On this transferase from the Terrabacteria group, the binder covers a surface made of neighbouring strands, the loop leading into one of them, and a helix on either side. Greasy side chains lie among charged ones here. The binder is a nanobody, and residues are numbered sequentially along each chain, not by an antibody scheme. All the structures and binding effects described are computed, not measured.

The target: MERLCELGTAYGVGAAWIESGMNRGATLFTVELDAGRAGAARNLFADNIAVEVATGDWSLALQRGPFDLLFSDGGPKRQPGDPEKLLPLLRPGGVLVLDDYTPGYGEDVSRQIWLENPAYRAVEVMLTSSSSAIVATRR

The starting nanobody: QVQLVESGGGLVQAGGSLRLSCAASGFTFPIDLMAWYRQAPGKEREWVAAIKMRSGVTKYADSVKGRFTISRDNAKNTVYLQMNSLKPEDTAVYYCYVLSELLYWGQGTQVTVSA

Structure prediction before any mutation:
């Protein structure tokens, strides 16, 4: 059974896109800090047993993990030590997707902590001429 | 404050039945989902069954389909797991899981199925 996680549900648009591509037996756990946004997302998925929406800090996902696939729009991302915070959320071989990077914007710490981290096999993937994502597989 | 009280575990012979209960109290936010997980010695905790509290939609792990039934009693703020045709491989500690604003785990109740 595939176990998916999203950090940062917002109003549930991202979770709805993830849910539309899920295999039949897969589950999604998504967490949102803002109670109003989380409530709206929870109502959107009230009839979908495969989707769980939690209200609170990203670290709630630690109690529900580990996962096969993690999308991180909120929570740890750009600071030293952030990759280590997310390791327990992933099974070995699990995949993490980090969005909203700008290609060609220098060799900064916010990329290097992923791309040079020995705990991951990470690459930066160009999405457009002005946007990219980091895809990291936990070793 | 918030409390989960699991009950109904015990020792039963193969082919027998047990009914687990999880009584939830002290919640100030709506409960979205309740579930049962189980953990056998030397194994990882695994999902067994879940119910969405508003819609009543249920889902079961393949290993228990047709034998286990999850249900709810809103008057008692309680969910049940009816376990029929029990097998020795069903032996585990069974945990109640509640998703409200936050997530909550029960202390667990032991189910032992003898051959």

The nanobody's CDR2 loop sits around the target's Ile49, while CDR3 lies across the strand from Glu52 to Thr55 and reaches the helix carrying Leu60, Gln63 and Arg64. Each mutant is made from the best design so far and compared with it.

## Position 97

The binder's Tyr97 hydrogen-bonds to the target's Glu52 and rests against Arg64. Which way does predicted binding move with Y97F? Downward, and no reliable pose emerges. Phenylalanine keeps the ring and drops only the hydroxyl, so the bond to Glu52 probably matters.

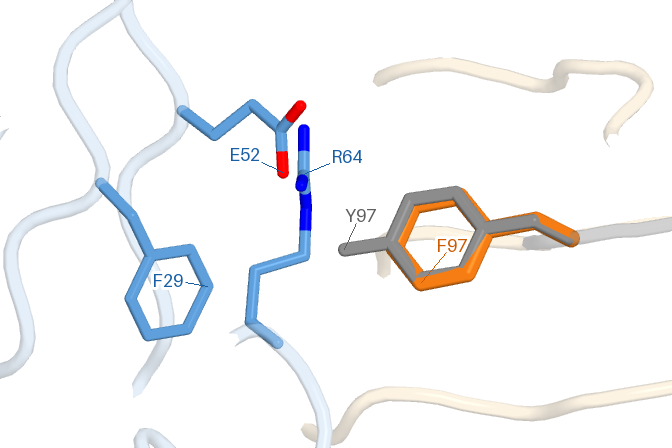
Y97F laid onto the earlier pose near the target's Phe29, Glu52 and Arg64, with the old side chain gray, the new one orange and target residues blue. In every panel, a dashed line is a polar contact in that particular model; only those that persist from model to model count as bonds in the text.

## Positions 33 and 97

The binder's Leu33 grazes the target's Ile49 and Glu52, and Tyr97 bonds to the latter. Do L33T and Y97T favour binding or disfavour it? They are predicted to disfavour it, leaving the placement uncertain. Threonine has a hydroxyl but probably lacks tyrosine's reach, though Thr33 may share the blame.

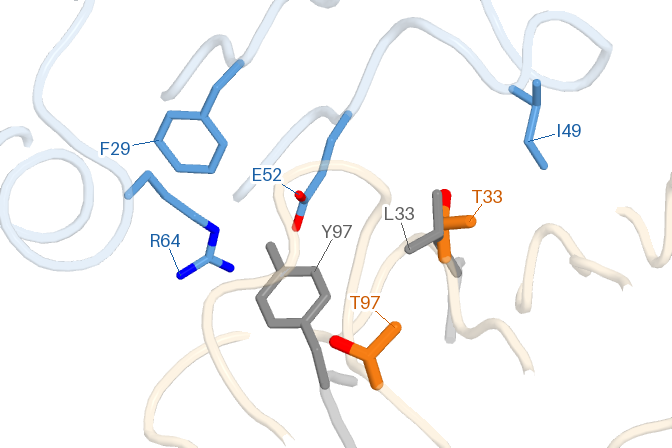
Y97T and L33T beside the target's Ile49, Glu52 and Arg64.

## Positions 99 and 102

The binder's Leu99 lies on the target's Glu52 and Ala54, and Leu102 on Leu60. Should we expect L99Y with L102N to leave binding intact, or change it? Change it, for the worse, with no trustworthy pose. Tyrosine may crowd the strand, or polar asparagine may suit Leu60 poorly.

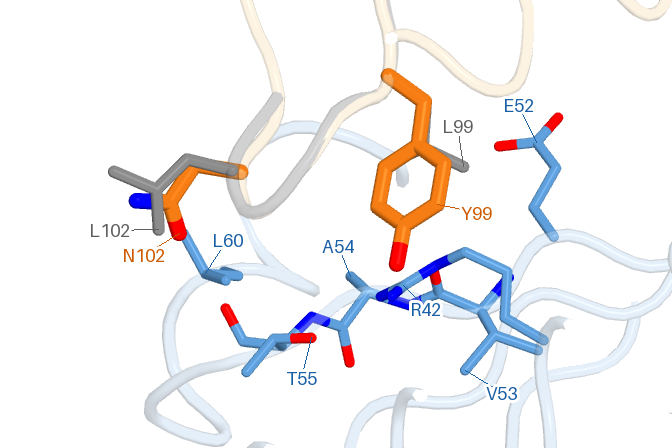
L99Y and L102N laid onto the earlier pose near the target's Glu52, Ala54 and Leu60.

## Positions 30 and 103

The binder's Pro30 has no lasting contact, while Leu103 meets the target's Phe29 and Gln63. Is the P30S, L103V mutant predicted to bind less well? Yes, less well, and its position is unresolved. Valine may fall short of Phe29, although losing proline could also loosen CDR1.

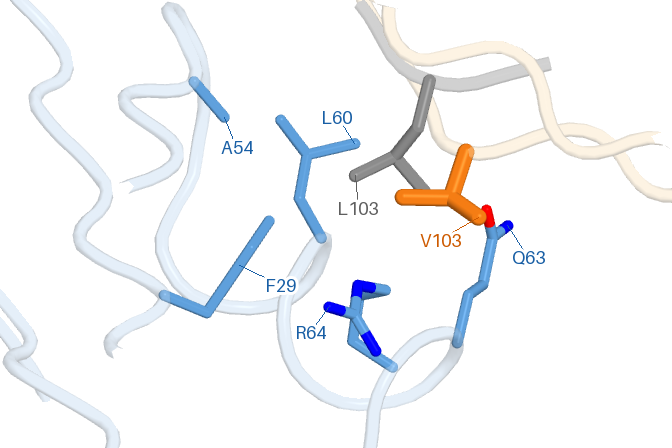
L103V near the target's Phe29, Leu60, Gln63 and Arg64.

## Positions 57 and 59

The binder's Val57 and Lys59 both lean on the target's Ile49. Where does computed binding go with V57M and K59D? Upward, and both mutations are carried forward.

Met57 lies against the target's Asp47, and Asp59 stays on Ile49. Elsewhere, the binder's Tyr97 adds packing on Glu52, Leu99 reaches Val53, and Trp105 bonds to the backbone of Gln63. The binder's Lys52 loses its bond to Val51's backbone, and Ser55 eases off Asp47. The gain may reflect a resettling of the interface, and neither mutation can claim it alone.

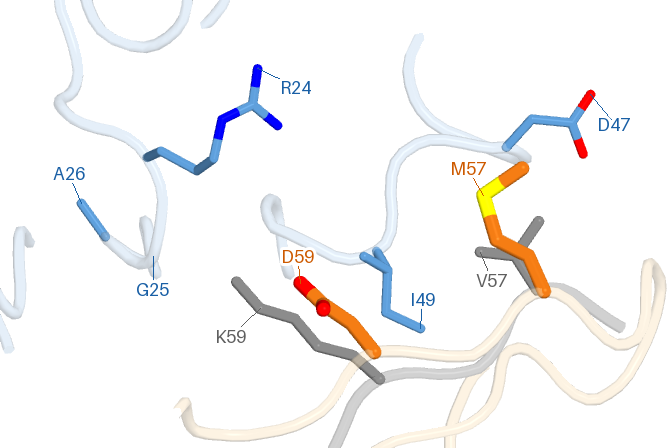
K59D and V57M near the target's Arg24, Asp47 and Ile49.

## Positions 99 and 100

The binder's Leu99 now covers the target's Glu52, Val53 and Ala54, while Ser100 brushes Arg42 and Val53. Do L99Y and S100A help or hinder predicted binding? They hinder it badly, and no dependable pose remains. Tyr99 recurs with a different partner, raising the suspicion that its ring is too bulky.

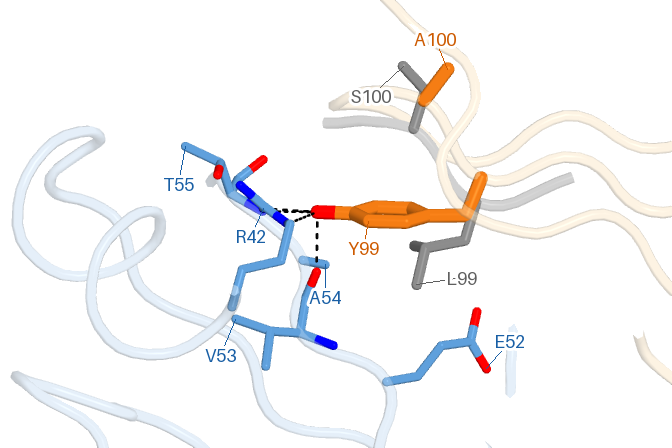
L99Y and S100A beside the target's Arg42 and the strand from Glu52 to Thr55.

## Positions 55 and 57

The binder's Ser55 skims the target's Asp47, and Met57 rests on it. Should we expect S55T and M57V to alter binding? Yes, for the better, and this becomes the best design so far.

Thr55 lightly touches the target's Ala46 and Asp47, and the restored Val57 keeps the Asp47 contact. Both residues branch near the backbone and might steady CDR2, but the contacts explain little. Methionine is evidently dispensable, while Asp59 stays.

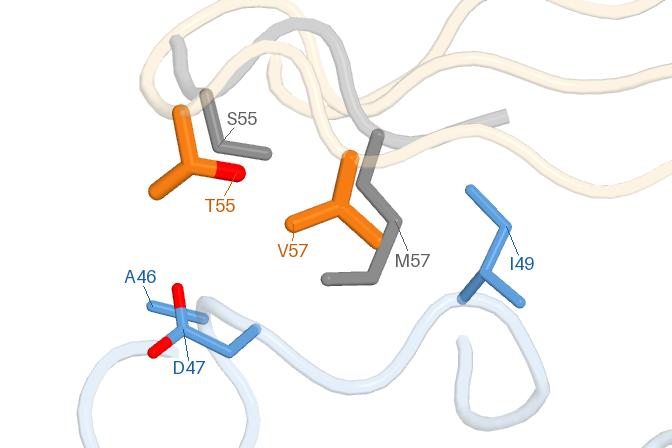
M57V and S55T beside the target's Ala46, Asp47 and Ile49.

## Position 97 again

The binder's Tyr97 now packs against and hydrogen-bonds to both Glu52 and Arg64 of the target. Does the Y97P mutant bind less well in the model? Yes, far less well, with no settled pose. Proline can make neither side-chain bond and may also distort the base of CDR3.

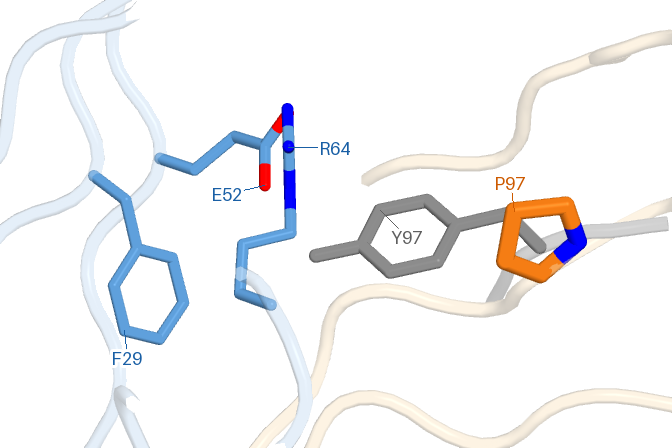
Y97P laid onto the earlier pose near the target's Phe29, Glu52 and Arg64.

## Positions 32 and 103

The binder's Asp32 sits against the target's Arg42, and Leu103 now nestles among Phe29, Leu60, Gln63 and Arg64. Which way do D32E and L103V move predicted binding? Sharply downward, leaving the complex ill defined. Valine probably underfills that niche, though the longer glutamate could also fit poorly.

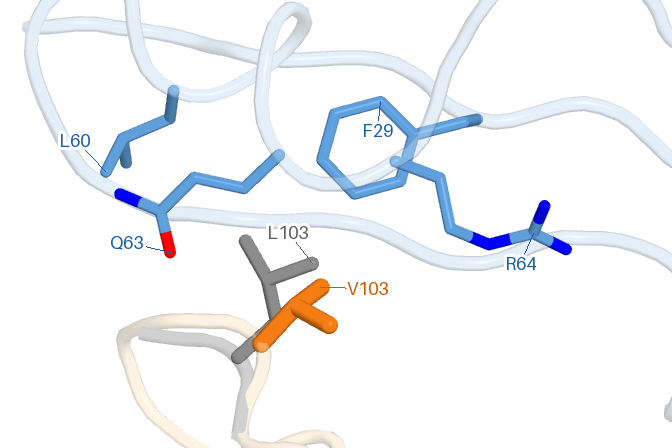
L103V laid onto the earlier pose near the target's Phe29, Leu60, Gln63 and Arg64.

## Positions 99 and 101

The binder's Leu99 spans the target's Glu52 to Ala54, and Glu101 lies on Thr55, with a hydrogen bond between their backbones. Do L99Y and E101T favour computed binding or disfavour it? They strongly disfavour it, and no clear pose appears. Tyr99 is again a suspect, but threonine might disturb the backbone pairing.

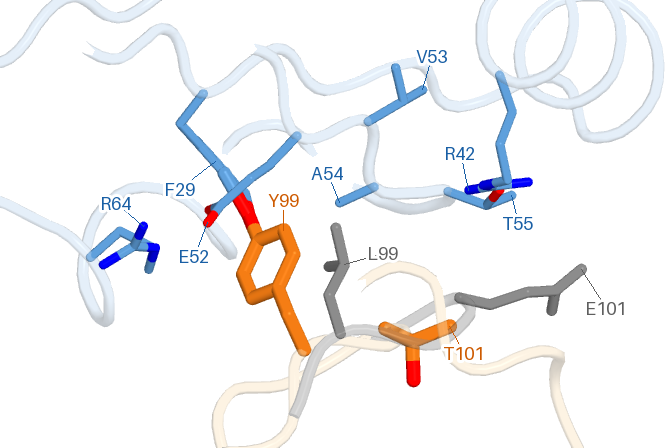
L99Y and E101T near the target's strand from Glu52 to Thr55.

## Positions 52 and 97

The binder's Lys52 bonds to the backbone of the target's Phe45 and touches Ala46 and Ile49, while Tyr97 bridges Glu52 and Arg64. Should we expect binding to survive K52M and Y97R intact? No, it becomes much worse, without a convincing pose. Methionine lacks lysine's hydrogen-bonding tip, and arginine would bring positive charge close to Arg64. Either could be responsible.

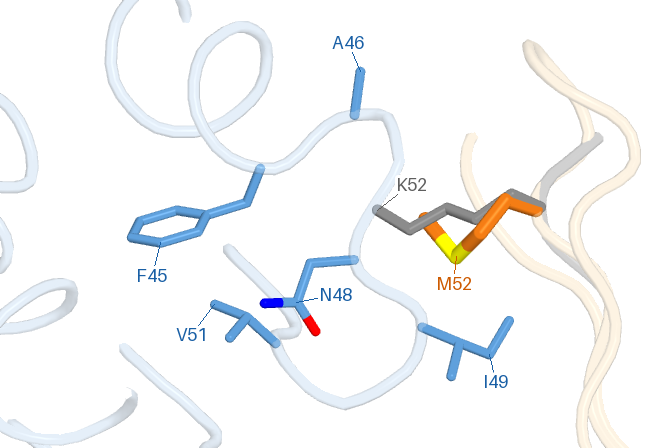
K52M laid onto the earlier pose near the target's Phe45, Ala46 and Ile49.

## Positions 50 and 97

The binder's Ala50 abuts the target's Ile49, and Tyr97 engages Glu52 and Arg64. Is the A50I, Y97Q mutant predicted to bind less well? Yes, by a wide margin, and it cannot be placed reliably. Glutamine can hydrogen-bond but offers no ring to pack, and isoleucine may crowd Ile49.

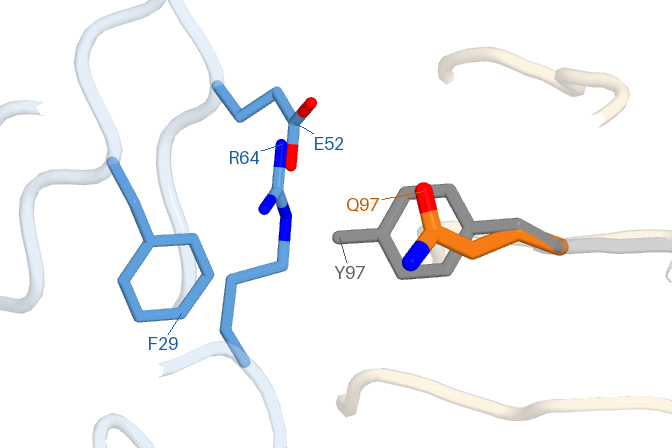
Y97Q laid onto the earlier pose near the target's Phe29, Glu52 and Arg64.

## Positions 50 and 59

The binder's Ala50 and Asp59 both touch the target's Ile49. Where does modelled binding go with A50T and D59Y? Steeply down, with the pose in doubt. Both add bulk around one target side chain, where there may be little spare room.

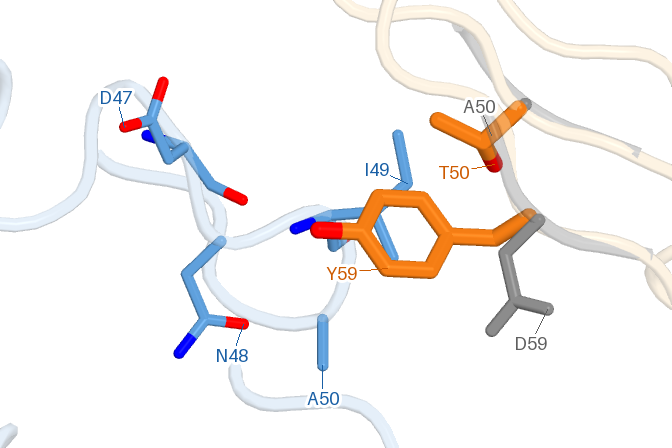
D59Y and A50T laid onto the earlier pose near the target's Asp47, Asn48 and Ile49.

## Positions 32 and 103 again

The binder's Asp32 meets the target's Arg42, and Leu103 sits between Phe29 and the Leu60 helix. Do D32S and L103I help or hurt predicted binding? They hurt it greatly, and no firm pose results. Serine gives up the negative charge beside Arg42. Isoleucine matches leucine's size but branches earlier, as valine does, so shape may count too.

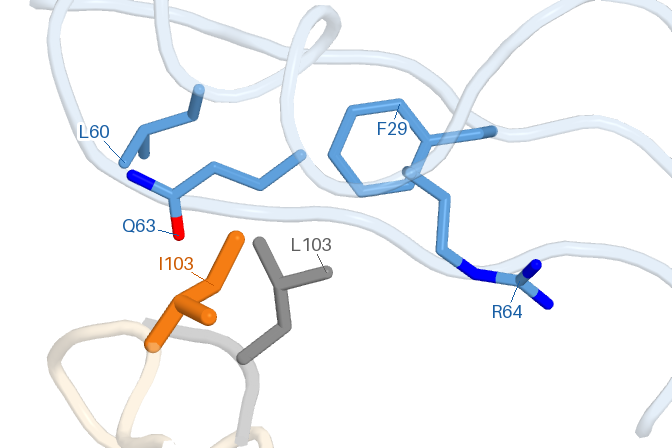
L103I among the target's Phe29, Leu60, Gln63 and Arg64.

## Positions 29 and 102

The binder's own Phe29 makes no regular contact, and Leu102 rests on the target's Leu60. Should we expect F29A and L102F to change binding? Yes, for the worse. Ala29 stays out of contact, while Phe102 lies on the target's Thr55 instead of Leu60. The ring may be too large for leucine's spot, or alanine may weaken CDR1's internal packing.

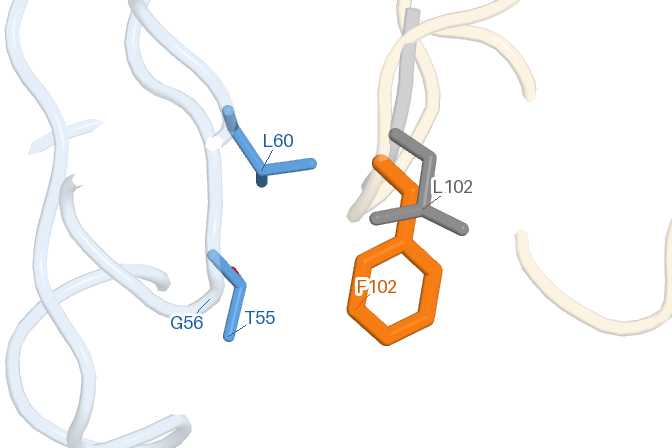
L102F near the target's Thr55, Gly56 and Leu60.

## Position 101

The binder's Glu101 lies against the target's Thr55 and pairs with its backbone. Does the E101W mutant bind less well in the prediction? Yes, much less well, with no credible pose. Tryptophan has the same backbone atoms, so its bulk or the lost charge is the likelier cause.

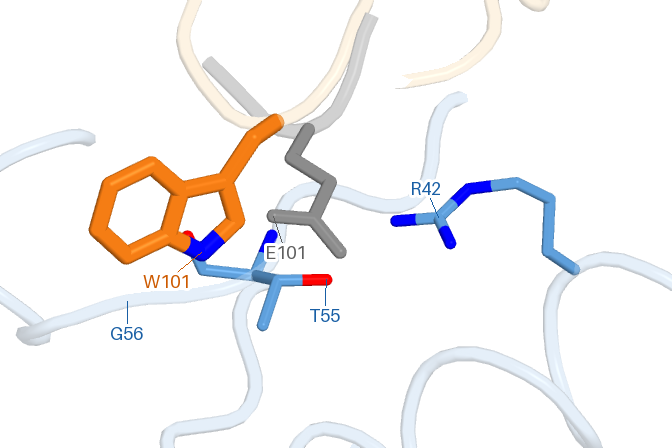
E101W laid onto the earlier pose near the target's Arg42, Thr55 and Gly56.

## Positions 33 and 99

The binder's Leu33 just reaches the target's Ile49, and Leu99 covers Glu52 to Ala54. Which way does predicted binding move with L33F and L99V? Downward.

Phe33 presses on the target's Ile49 and Glu52, while Val99 keeps Glu52 and Ala54 but loses Val53. In CDR1, the binder's Phe29 picks up Ala35 and Thr55, and Asp32 bonds to Val53's backbone. However, Tyr97 stops packing on Glu52, and Glu101 loses both its packing and its backbone bond with the target's Thr55. The new contacts apparently cannot make up for a loosened CDR3.

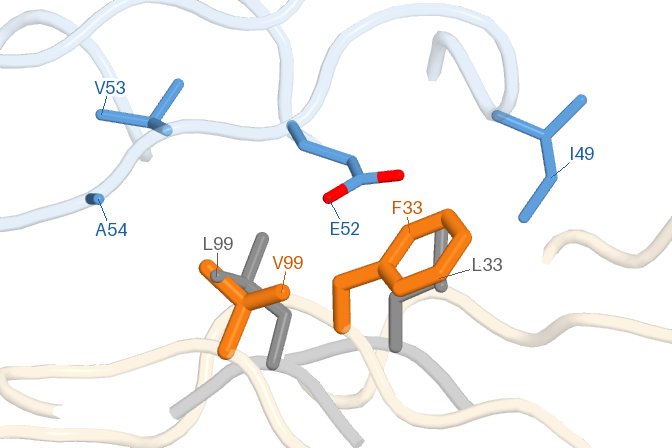
L99V and L33F near the target's Ile49, Glu52, Val53 and Ala54.

## Position 102

The binder's Leu102 leans on the target's Leu60. Does L102V favour binding or disfavour it? It is predicted to favour it, and is kept. Val102 holds the Leu60 contact, and over in CDR2 the binder's Thr55 gains a hydrogen bond to the backbone of the target's Ala46. A compact greasy side chain may let the nanobody seat better, though the local contacts do not show why.

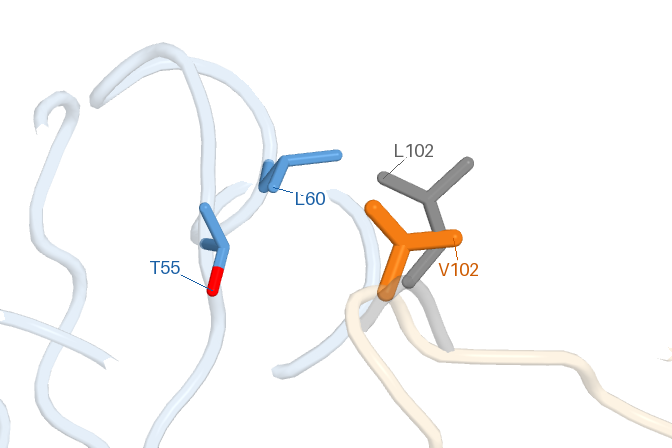
L102V beside the target's Thr55 and Leu60.

## What this target wants

The best design overall carries S55T, K59D and L102V. It is predicted to bind far better than the start, with a confidently modelled interface.

Its sequence: QVQLVESGGGLVQAGGSLRLSCAASGFTFPIDLMAWYRQAPGKEREWVAAIKMRTGVTDYADSVKGRFTISRDNAKNTVYLQMNSLKPEDTAVYYCYVLSEVLYWGQGTQVTVSA

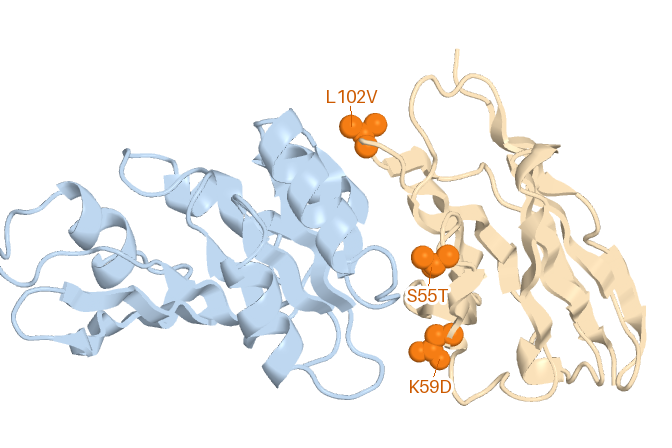
The final complex, with the target pale blue, the binder pale orange and side chains that differ from the start as orange spheres.

The predictions most clearly favour tyrosine at binder position 97, offering both ring and hydroxyl to the target's Glu52 and Arg64. Along the rest of CDR3, they favour glutamate at 101 against the target's Thr55 and a small hydrophobic residue at 102 against Leu60. Leucine is preferred at 99 on the strand and at 103 beside the target's Phe29, although those positions only ever change in pairs.

Paired changes likewise make the CDR1 and CDR2 preferences tentative. The favoured arrangement has the binder's Asp32 by the target's Arg42, Lys52 bonding to backbone at Phe45, Asn48 and Val51, Thr55 and Val57 along Ala46 and Asp47, and the compact Ala50 and Asp59 around Ile49.

The framework takes part too. The binder's Tyr37 and Trp105 bond to the target's Arg64 and Gln63, Arg45's backbone bonds to Arg3, and Glu44 forms a salt bridge with Arg91. Its Lys65 remains near the like-charged Arg24 of the target.

The predictions argue against replacing Tyr97, putting large rings at 99, 101 or 102, crowding the target's Ile49, or trading CDR3's backbone bond for contacts elsewhere.